# Replacements at the Interface Between an Antibody Fv and a Head-Tail Connector Protein

A tryptophan in a loop close to the C-terminal end of the target is the most distinctive residue of this site. The target is a head-tail connector protein from Dethiosulfovibrionaceae, possibly one domain of it, and the binder is an antibody Fv. All structures and all effects on binding described here are computed by prediction models; none has been measured in a laboratory.

Target sequence: MTVTEPITLDEAKAHLRVEFADDDAYISALITAAREYAEAFQNRLIAARTWGEGETAPEGETVEPAGAMERQAMLLLIGHWYANREAVAVGASGSEVPLAATELLYFNRRWPV

Starting design: VH: QVQLVQSGAEVKKPGASVKVSCKASGYTFTDLYIHWVRQAPGQGLEYMGWIRPDNGKTNYAQKFQGRVTMTRDTSISTVYMEVRRLRSDDTAVYYCATGYDTLDVWGQGTLVTVSS VL: DIVMTQSPSSLSASVGDRVTITCRASQNVGIVFHWYQHEPGKAPKLLIYAASRLQGGVTSRFSGSGSGTDFTLTISTLQPEDFATYYCLQTLDFPPTFGGGTKVDIK

Structure prediction before any mutation:
């Protein structure tokens, strides 16, 4: 199973105003983390999945592609974590998730299972 | 206008079962989950579980697992909630409720009295 | 299950008083938190959703604040119709859980 991220590396770098490649691997990890956070928060899949030969999608798992609000929330998460990289690395907790990001994600949230 | 209308009050003996209906109108029945909440006399609100009317899937709070069954009939936009093996502490007002991300439309409530 | 602890369990107040009710969640619920009003004999009524957003048709005398684990409902100027029991609810995780309620009585 392969996931196509809703936010590309180029989009994330444009949002961050990062023009060098040194942090590409880290920013790619933030993209994945932002998408996983958004999916967990909304109780739904928002990124396209491609299933390998002989694989089938789990029953009841439908992808509803990320809209503008989800994309903006993911960019805010990426920006927040990138700007606070040092605080996270030393275990500081004062910058967990921006309120603006969760307010955007609340709109299309589904009931928890 | 979104509306939930419940069946009338019931009086039951311990050990019996009760089935309360909840008829939805004013929206596409299969779009929203139906939740059940009860309140025993002198107690607070207690969440019981939900049903998805589109596919009939349910999820029950652990306290009610094994005694509660929720079903639906999409042809009449109605959900049913059944409590089996009733005890006197099942005496309560039972509400159905719905909403996208919280419970904003409620049925009028159904009093179920369990007495010997 | 996430435990919602309301304070106080009851209070007595006069018309015109400012009333503050608190709710603490046993885990971080972010803003996935709501306030309800319940009068005996009526269905519960949604007042505040997503911690601070006023439900349509609800008087602006009600306001909500907080995020994470600590939440507050405020009634700025208590009116005769506000004597009821108030419940908090989290819907972040299954099962959704209510607080124990706060009964607001006439002093």
């Amino acid at each position: 199973m392969t996931v196509t991220e809703p936010i590309t590396l180029d989009e994330a770098k444009a949002h961050l105003r990062v023009e060098f490649a040194d942090d590409d691997a880290y920013i790619s990890a933030l993209i994945t983390a932002a998408r996983e956070y958004a999916e967990a928060f909304q109780n739904r899949l928002i990124a396209a999945r491609t299933w390998g030969e002989g694989e089938t999608a789990p029953e009841g798992e439908t992808v509803e592609p990320a809209g503008a609000m989800e994309r903006q929330a993911m960019l805010l998460l990426i920006g927040h974590w990138y700007a606070n990289r040092e605080a996270v690395a030393v275990g500081a907790s004062g910058s967990e998730v921006p309120l603006a990001a969760t307010e955007l994600l609340y709109f299309n949230r589904r009931w928890p299972v | 206008q979104v509306q939930l209308v419940q069946s009338g009050a019931e009086v039951k003996k311990p050990g019996a079962s009760v089935k309360v209906s909840c008829k939805a109108s004013g929206y596409t029945f299969t779009d929203l989950y139906i939740h059940w909440v009860r309140q025993a006399p002198g107690q607070g609100l207690e969440y019981m579980g939900w049903i998805r009317p589109d596919n009939g899937k349910t999820n029950y709070a652990q306290k009610f697992q094994g005694r509660v069954t929720m079903t639906r009939d999409t042809s009449i936009s109605t959900v049913y909630m059944e409590v089996r093996r009733l005890r006197s502490d099942d005496t309560a007002v039972y509400y159905c409720a719905t909403g996208y991300d919280t419970l904003d439309v409620w049925g009028q409530g159904t009093l179920v009295t369990v007495s010997s | 299950d996430i435990v919602m602890t309301q304070s106080p369990s009851s209070l007595s107040a006069s018309v015109g008083d400012r009333v503050t009710i608190t709710c603490r969640a046993s885990q971080n619920v972010g803003i996935v938190f709501h306030w309800y009003q319940h009068e005996p004999g009526k269905a519960p009524k949604l007042l505040i959703y997503a911690a601070s957003r006023l439900q349509g048709g609800v008087t602006s005398r009600f306001s909500g604040s907080g995020s994470g684990t600590d939440f507050t409902l405020t009634i700025s100027t208590l009116q005769p119709e506000d004597f009821a029991t108030y419940y908090c609810l989290q819907t972040l995780d299954f099962p959704p859980t209510f607080g124990g309620g706060t009964k607001v009585d006439i002093k």

Numbering is sequential along each chain. The prefixes H: and L: mark the binder's heavy and light chains; residues without a prefix belong to the target.

The tryptophan is W111. In the starting model, H:Y33, H:H35, H:L103 and L:T91 pack against it, and the backbones of H:G99 and H:Y100 hydrogen-bond to it. Beside it, helical Y106 meets H:D101, L:V32, L:H34 and L:A50. P112 and V113 meet H:W50 and L:F94, while the backbones of L:T91 and L:L92 hydrogen-bond to R109. The starting design is the first running best.

## 1. H:D101N

H:D101 lies in CDR-H3, where it hydrogen-bonds to Y106 and packs against it. The replacement exchanges a negatively charged side chain for a neutral amide of similar size.

The mutant outperforms the starting design in silico and becomes the running best. The new asparagine still packs against Y106, its side chain now hydrogen-bonds to the backbone of Y106 and F107, and its own backbone hydrogen-bonds to Y106. A neutral polar group probably suits this stretch of backbone better than a charged one.

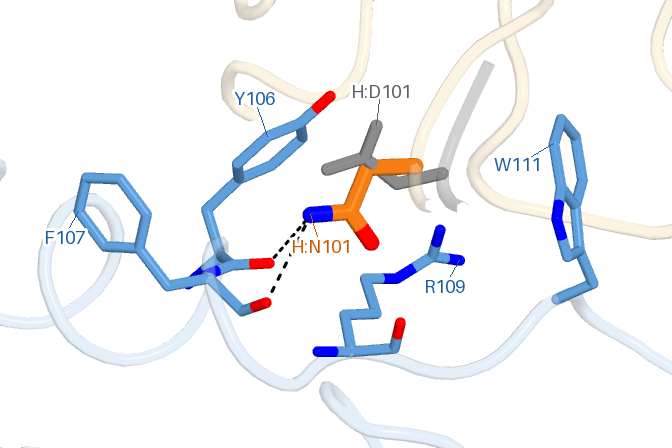
Close-up of H:D101N with target residues Y106, F107, R109 and W111; the old side chain is gray, the new one orange and the target's residues blue. Here and below, any dashes link polar atoms that lie close in one sampled model; only those that persist from model to model count as bonds in the text.

## 2. H:Y33M + H:N101D

H:Y33, in CDR-H1, packs against W111. H:N101 makes the Y106 and F107 contacts just described, and this mutant returns it to aspartate.

This mutant is expected to be a weaker binder than the running best, which stays in place. H:M33 still packs against W111, but H:D101 keeps only its packing against Y106. H:W50 also loses its hydrogen bond to the backbone of P112, despite a few new light-chain contacts. The first trial makes the return to aspartate a likely contributor; the share of H:Y33M is unknown.

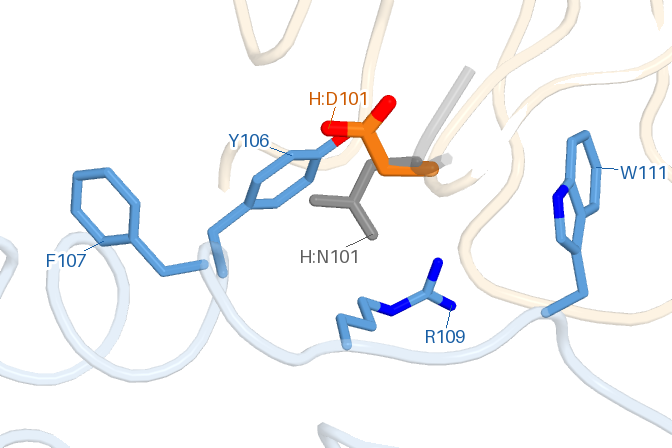
Close-up of H:N101D with target residues Y106, F107, R109 and W111.

## 3. L:T91Y + L:L92I

Both positions sit in CDR-L3, and both hydrogen-bond to R109 through their backbones. L:T91 also packs against W111. One replacement brings in a large aromatic side chain; the other only changes the shape of an aliphatic one.

A large predicted loss follows, and the running best is unchanged. Yet both backbone hydrogen bonds survive, L:Y91 still packs against W111, and it adds a hydrogen bond to Y106. The one contact that disappears is the backbone hydrogen bond from H:G99 to W111. These contacts do not account for so large a drop.

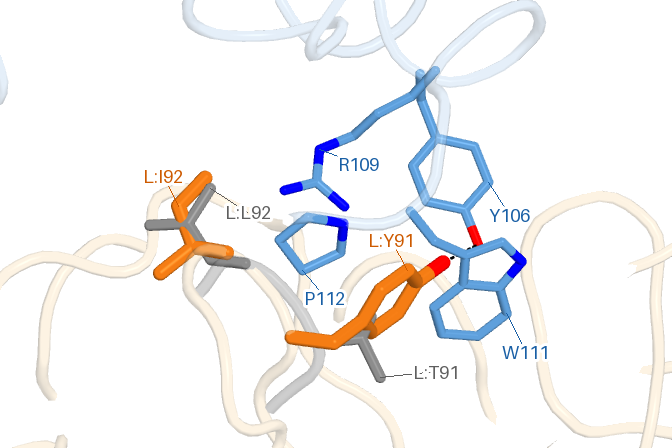
Close-up of L:T91Y and L:L92I with target residues Y106, R109, W111 and P112.

## 4. H:H35G

H:H35 belongs to CDR-H1 and packs against W111. Glycine removes its side chain entirely, and nothing else changes.

In silico, the mutant underperforms the running best by a wide margin and is not carried forward. The model no longer places the binder reliably, so no new contacts can be read. The likely reason is size: glycine has no side chain to fill the space beside the tryptophan.

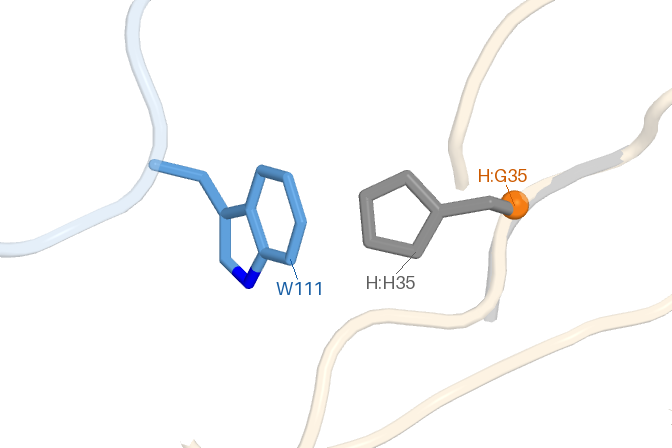
Close-up of H:H35G with target residue W111, the variant laid onto the earlier design's pose.

## 5. H:T102G + H:D104E

These replacements fall late in CDR-H3. H:T102 makes only light contact with Y106 and W111, and H:D104 has no lasting contact with the target. The first replacement deletes a small side chain, while the second lengthens an acidic one.

The mutant is predicted to be a far weaker binder, so the running best stands. Its placement on the target is too uncertain to interpret. The earlier contacts are too slight to explain the loss, and the two edits cannot be separated.

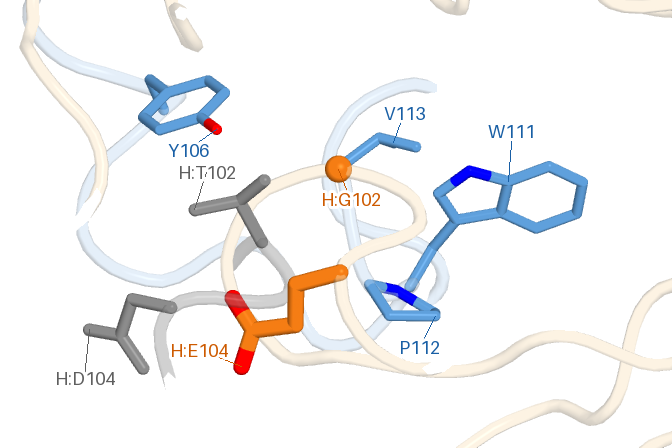
Close-up of H:T102G and H:D104E with target residues Y106, W111, P112 and V113.

## 6. H:H35V + H:K57S + H:T102Y + L:T91E

H:H35 and L:T91 both pack against W111, and the backbone of L:T91 also hydrogen-bonds to R109. H:T102 lightly meets Y106 and W111, whereas H:K57, in CDR-H2, has no steady target contact.

Again there is a large predicted loss, and the running best holds. No dependable binding pose emerges. Valine is smaller than histidine and nonpolar, which may matter given the result for H:H35G, but four simultaneous replacements leave the cause open.

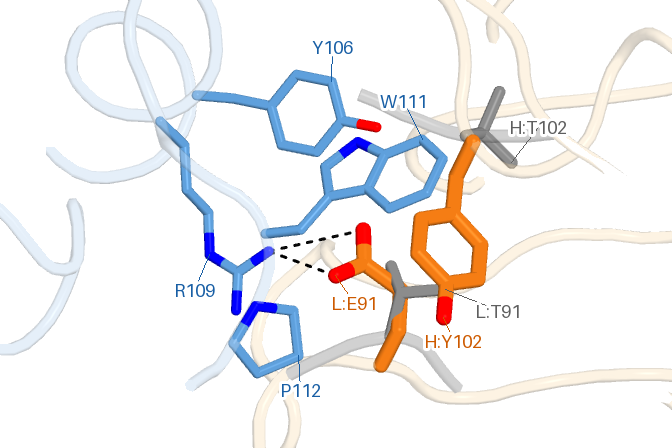
Close-up of L:T91E and H:T102Y with target residues Y106, R109, W111 and P112.

## 7. H:N101G + H:T102R + L:V32L + L:D93E

H:N101 holds Y106 and F107 through the contacts gained in the first trial. H:T102 lightly meets Y106 and W111. L:V32, in CDR-L1, packs against F41, Y106 and R109, and L:D93, in CDR-L3, lightly touches R109 and P112.

Compared with the running best, which is retained, this mutant underperforms in silico. H:G101 keeps its backbone hydrogen bond to Y106 but loses every side-chain contact. L:L32 preserves the packing of L:V32, H:R102 touches the target as lightly as before, and L:E93 now reaches only P112. The missing amide at H:101 is a plausible cause, though not an isolated one.

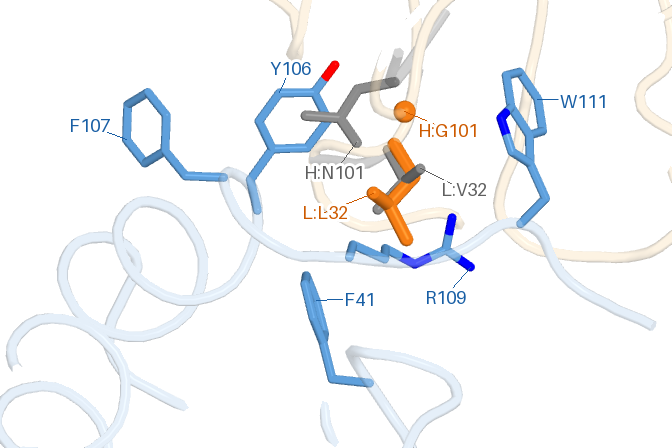
Close-up of H:N101G and L:V32L with target residues F41, Y106, F107, R109 and W111.

## 8. H:N101I + H:T102H + L:T91D + L:F94S

The old H:N101 combines hydrogen bonds to Y106 and F107 with packing against Y106. H:T102 has its light contact with Y106 and W111, and L:T91 engages R109 and W111. L:F94, in CDR-L3, packs against P112 and V113.

The prediction is a much weaker binder, and the running best does not change. H:I101 retains its packing and backbone hydrogen bond to Y106 but has no side-chain hydrogen bond. L:S94 keeps P112 and loses V113, while H:H102 gains a hydrogen bond to Y106 and L:D91 keeps its predecessor's contacts. Nonpolar isoleucine cannot replace the amide's hydrogen bonds, which may be part of the loss.

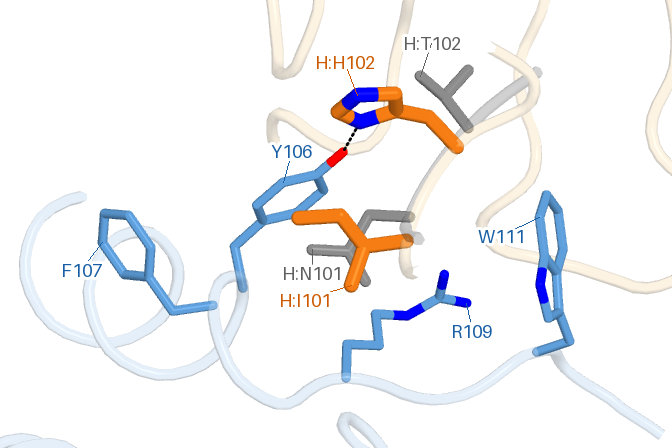
Close-up of H:N101I and H:T102H with target residues Y106, F107, R109 and W111.

## 9. H:T102S + L:Y49R + L:F94L + L:P96R

L:Y49, a framework residue, packs against Y106, and L:F94 packs against P112 and V113. H:T102 has only light contacts with Y106 and W111, and L:P96 has no steady one.

The mutant falls far below the running best in silico and is set aside. The model gives no trustworthy placement. Losing two aromatic side chains that pack against the target may contribute, but the effects of the four edits remain tangled.

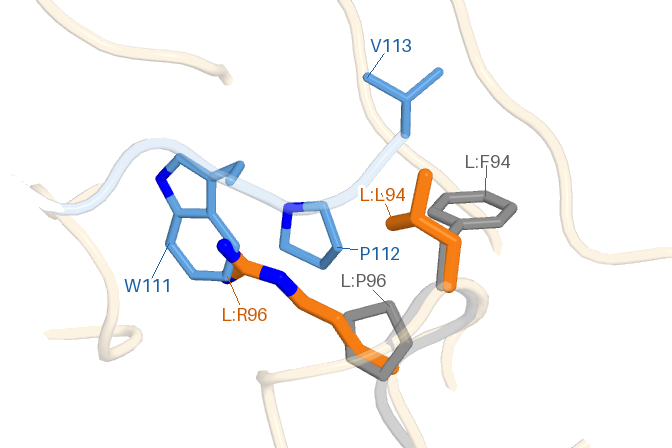
Close-up of L:F94L and L:P96R with target residues W111, P112 and V113, the variant laid onto the earlier design's pose.

## 10. L:L92M + L:P96L

L:L92 hydrogen-bonds to R109 through its backbone. L:P96, nearby in CDR-L3, has no steady contact with the target. Both replacements keep the side chains largely nonpolar.

A predicted gain makes this mutant the running best. L:M92 preserves the backbone hydrogen bond to R109, and L:L96 now packs against W111 and P112. The larger hydrophobic side chain at L:96 probably helps, although the trial does not separate it from L:L92M.

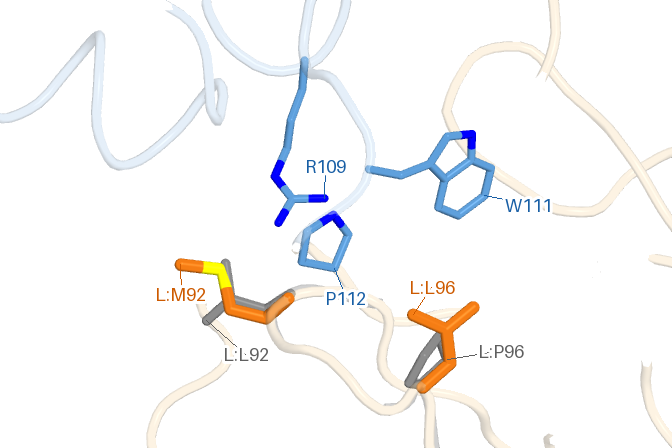
Close-up of L:L92M and L:P96L with target residues R109, W111 and P112.

## 11. H:N59L + L:A50Y + L:R53P + L:L96S

H:N59, in CDR-H2, lightly meets V113. In CDR-L2, L:A50 packs against Y106 and L:R53 lightly contacts E103 and F107. L:L96 has the W111 and P112 packing from the previous trial.

This mutant is expected to be a far weaker binder than the running best, which remains. Its pose is unreliable. Small, polar serine is a poor substitute for leucine beside W111 and P112, but any of the other replacements could also be responsible.

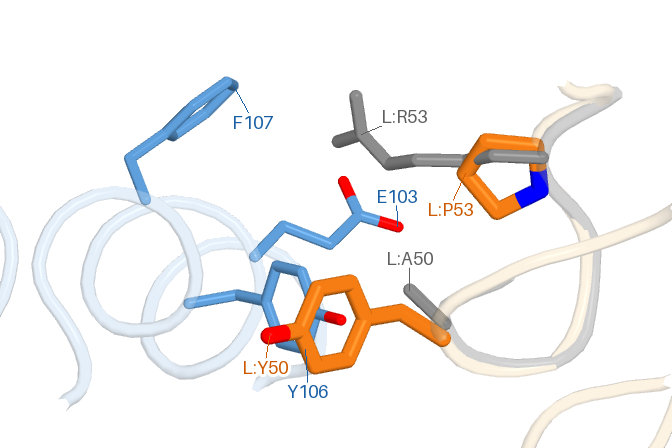
Close-up of L:A50Y and L:R53P with target residues E103, Y106 and F107, the variant laid onto the earlier design's pose.

## 12. H:H35W + H:G99F + H:Y100T + L:F94L

H:H35 packs against W111, and H:G99 hydrogen-bonds to it through its backbone. H:Y100 makes light contact with F107, N108, R109 and W111. L:F94 packs against P112 and V113.

The result is a large predicted loss, leaving the running best as it was. H:W35 and H:F99 both pack against W111, and L:L94 keeps both its neighbors, but H:T100 has no lasting contact. Hydrogen bonds from H:G99, H:W50 and the backbone of H:N101 vanish, as does the packing of H:L103. The added bulk at H:35 and H:99 may disturb these neighbors.

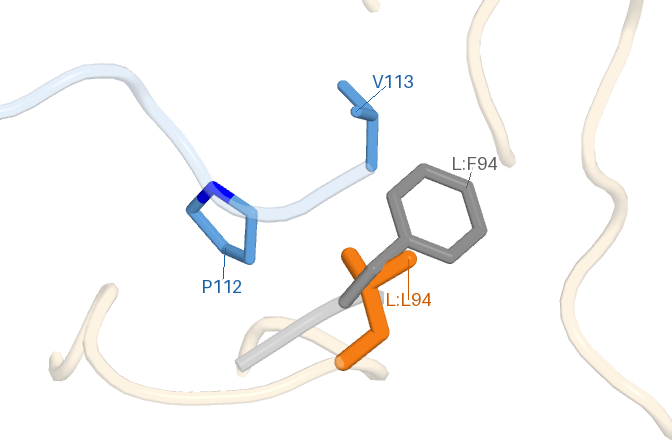
Close-up of L:F94L with target residues P112 and V113.

## 13. H:Y100K + L:G30E + L:F33L + L:H34I

H:Y100 has the light contacts listed in the previous trial. In CDR-L1, L:H34 packs against Y106, while L:G30 and L:F33 have no steady target contact. The set introduces one positive and one negative charge.

The mutant outperforms its predecessor in silico and is the new running best. H:K100 hydrogen-bonds to N108 and to the backbone of F107, and its own backbone hydrogen-bonds to W111. L:E30 hydrogen-bonds to Y37 and packs against F41. L:I34 only grazes Y106, and L:L33 still has no steady contact. The new polar contacts of H:K100 and L:E30 plausibly drive the gain, but neither is tested alone.

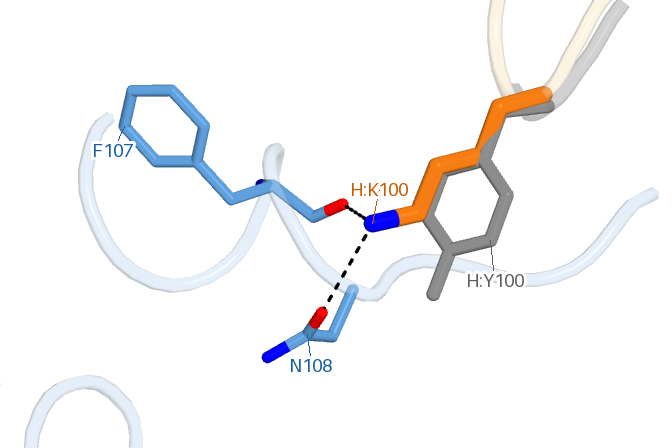
Close-up of H:Y100K with target residues F107 and N108.

## 14. H:Y33F + H:W50L + H:G99L + L:L96I

H:Y33 packs against W111, and H:G99 hydrogen-bonds to it through its backbone. H:W50, in CDR-H2, packs against V113 and hydrogen-bonds to the backbone of P112. L:L96 packs against W111 and P112.

The mutant underperforms badly in silico, and the running best is kept. No reliable pose is available. Leucine at H:50 cannot replace tryptophan's side-chain hydrogen bond, which may contribute, but the trial isolates none of the edits.

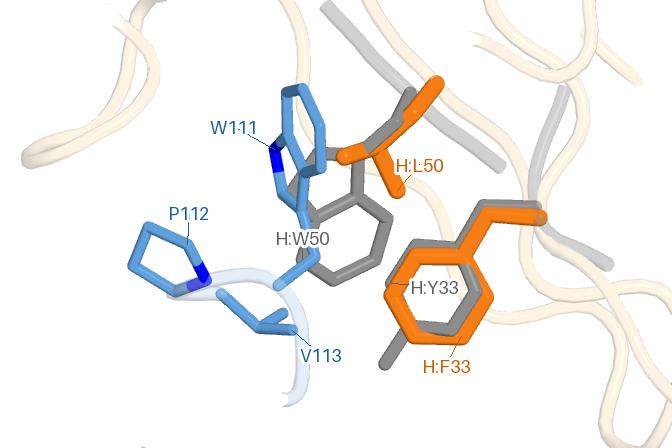
Close-up of H:W50L and H:Y33F with target residues W111, P112 and V113.

## 15. L:Y49F

L:Y49 packs against Y106. Phenylalanine keeps the aromatic ring and removes only the hydroxyl.

Predicted binding is essentially unchanged, so the running best stays. L:F49 packs against Y106 just as tyrosine does, which suggests that the ring matters more here than the hydroxyl.

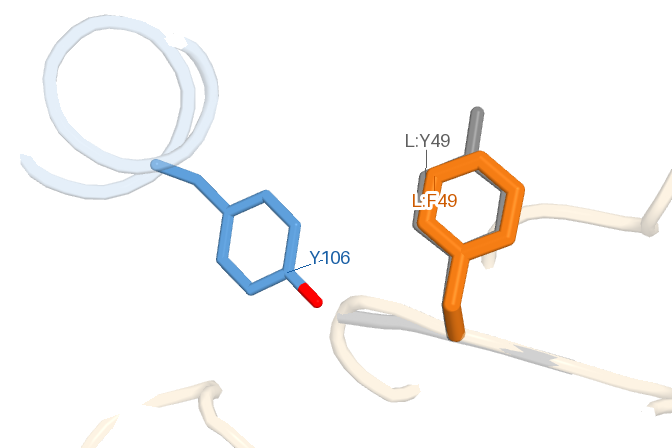
Close-up of L:Y49F with target residue Y106.

## The overall best design

The overall best is the mutant from trial 13, which combines H:D101N, L:L92M + L:P96L and H:Y100K + L:G30E + L:F33L + L:H34I. It is predicted to be a far stronger binder than the starting design.

Final design: VH: QVQLVQSGAEVKKPGASVKVSCKASGYTFTDLYIHWVRQAPGQGLEYMGWIRPDNGKTNYAQKFQGRVTMTRDTSISTVYMEVRRLRSDDTAVYYCATGKNTLDVWGQGTLVTVSS VL: DIVMTQSPSSLSASVGDRVTITCRASQNVEIVLIWYQHEPGKAPKLLIYAASRLQGGVTSRFSGSGSGTDFTLTISTLQPEDFATYYCLQTMDFPLTFGGGTKVDIK

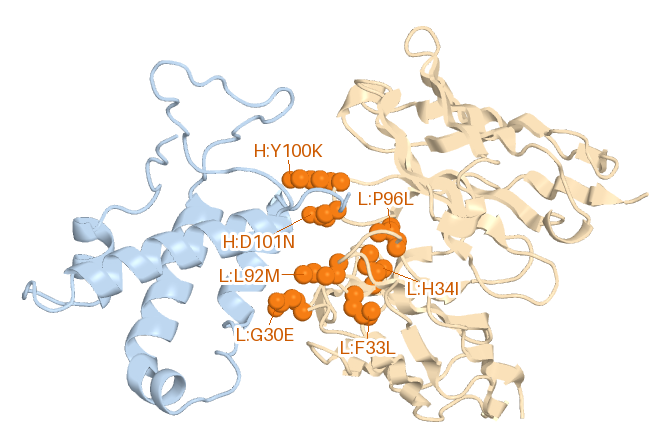
The whole final complex, with the target pale blue, the binder pale orange and the side chains that differ from the start shown as orange spheres.

## What this target wants from a binder

The predictions favor a binder that surrounds W111. Histidine at H:35 is the best-supported choice: removing its side chain alone brings a large predicted loss, and valine and tryptophan appear only in losing combinations. H:Y33, H:G99 and H:L103 complete the heavy-chain contacts with W111, and replacements at H:33 and H:99 also occur only in losing sets.

Next to W111, the models favor a neutral amide at H:101 for Y106 and the backbone of F107. Asparagine outperforms aspartate there in the single comparison, while glycine and isoleucine appear in weaker mutants. Lysine at H:100, which meets N108 and the F107 backbone, and glutamate at L:30, which meets Y37 and F41, look favorable but arrive together.

Around W111, P112 and V113, the favored side chains are hydrophobic or aromatic: H:W50, L:F94 and L:L96. An aromatic ring at L:49 suits Y106, with or without its hydroxyl. L:T91 and L:M92 hold R109 through their backbones, and every replacement tried at L:91 falls in a losing set.

The predictions advise against emptying H:35 and against restoring the negative charge at H:101. More tentatively, they disfavor small or polar replacements at L:96, extra bulk at H:99, and changes to H:T102, whose light contacts do not explain why every mutant altering it loses.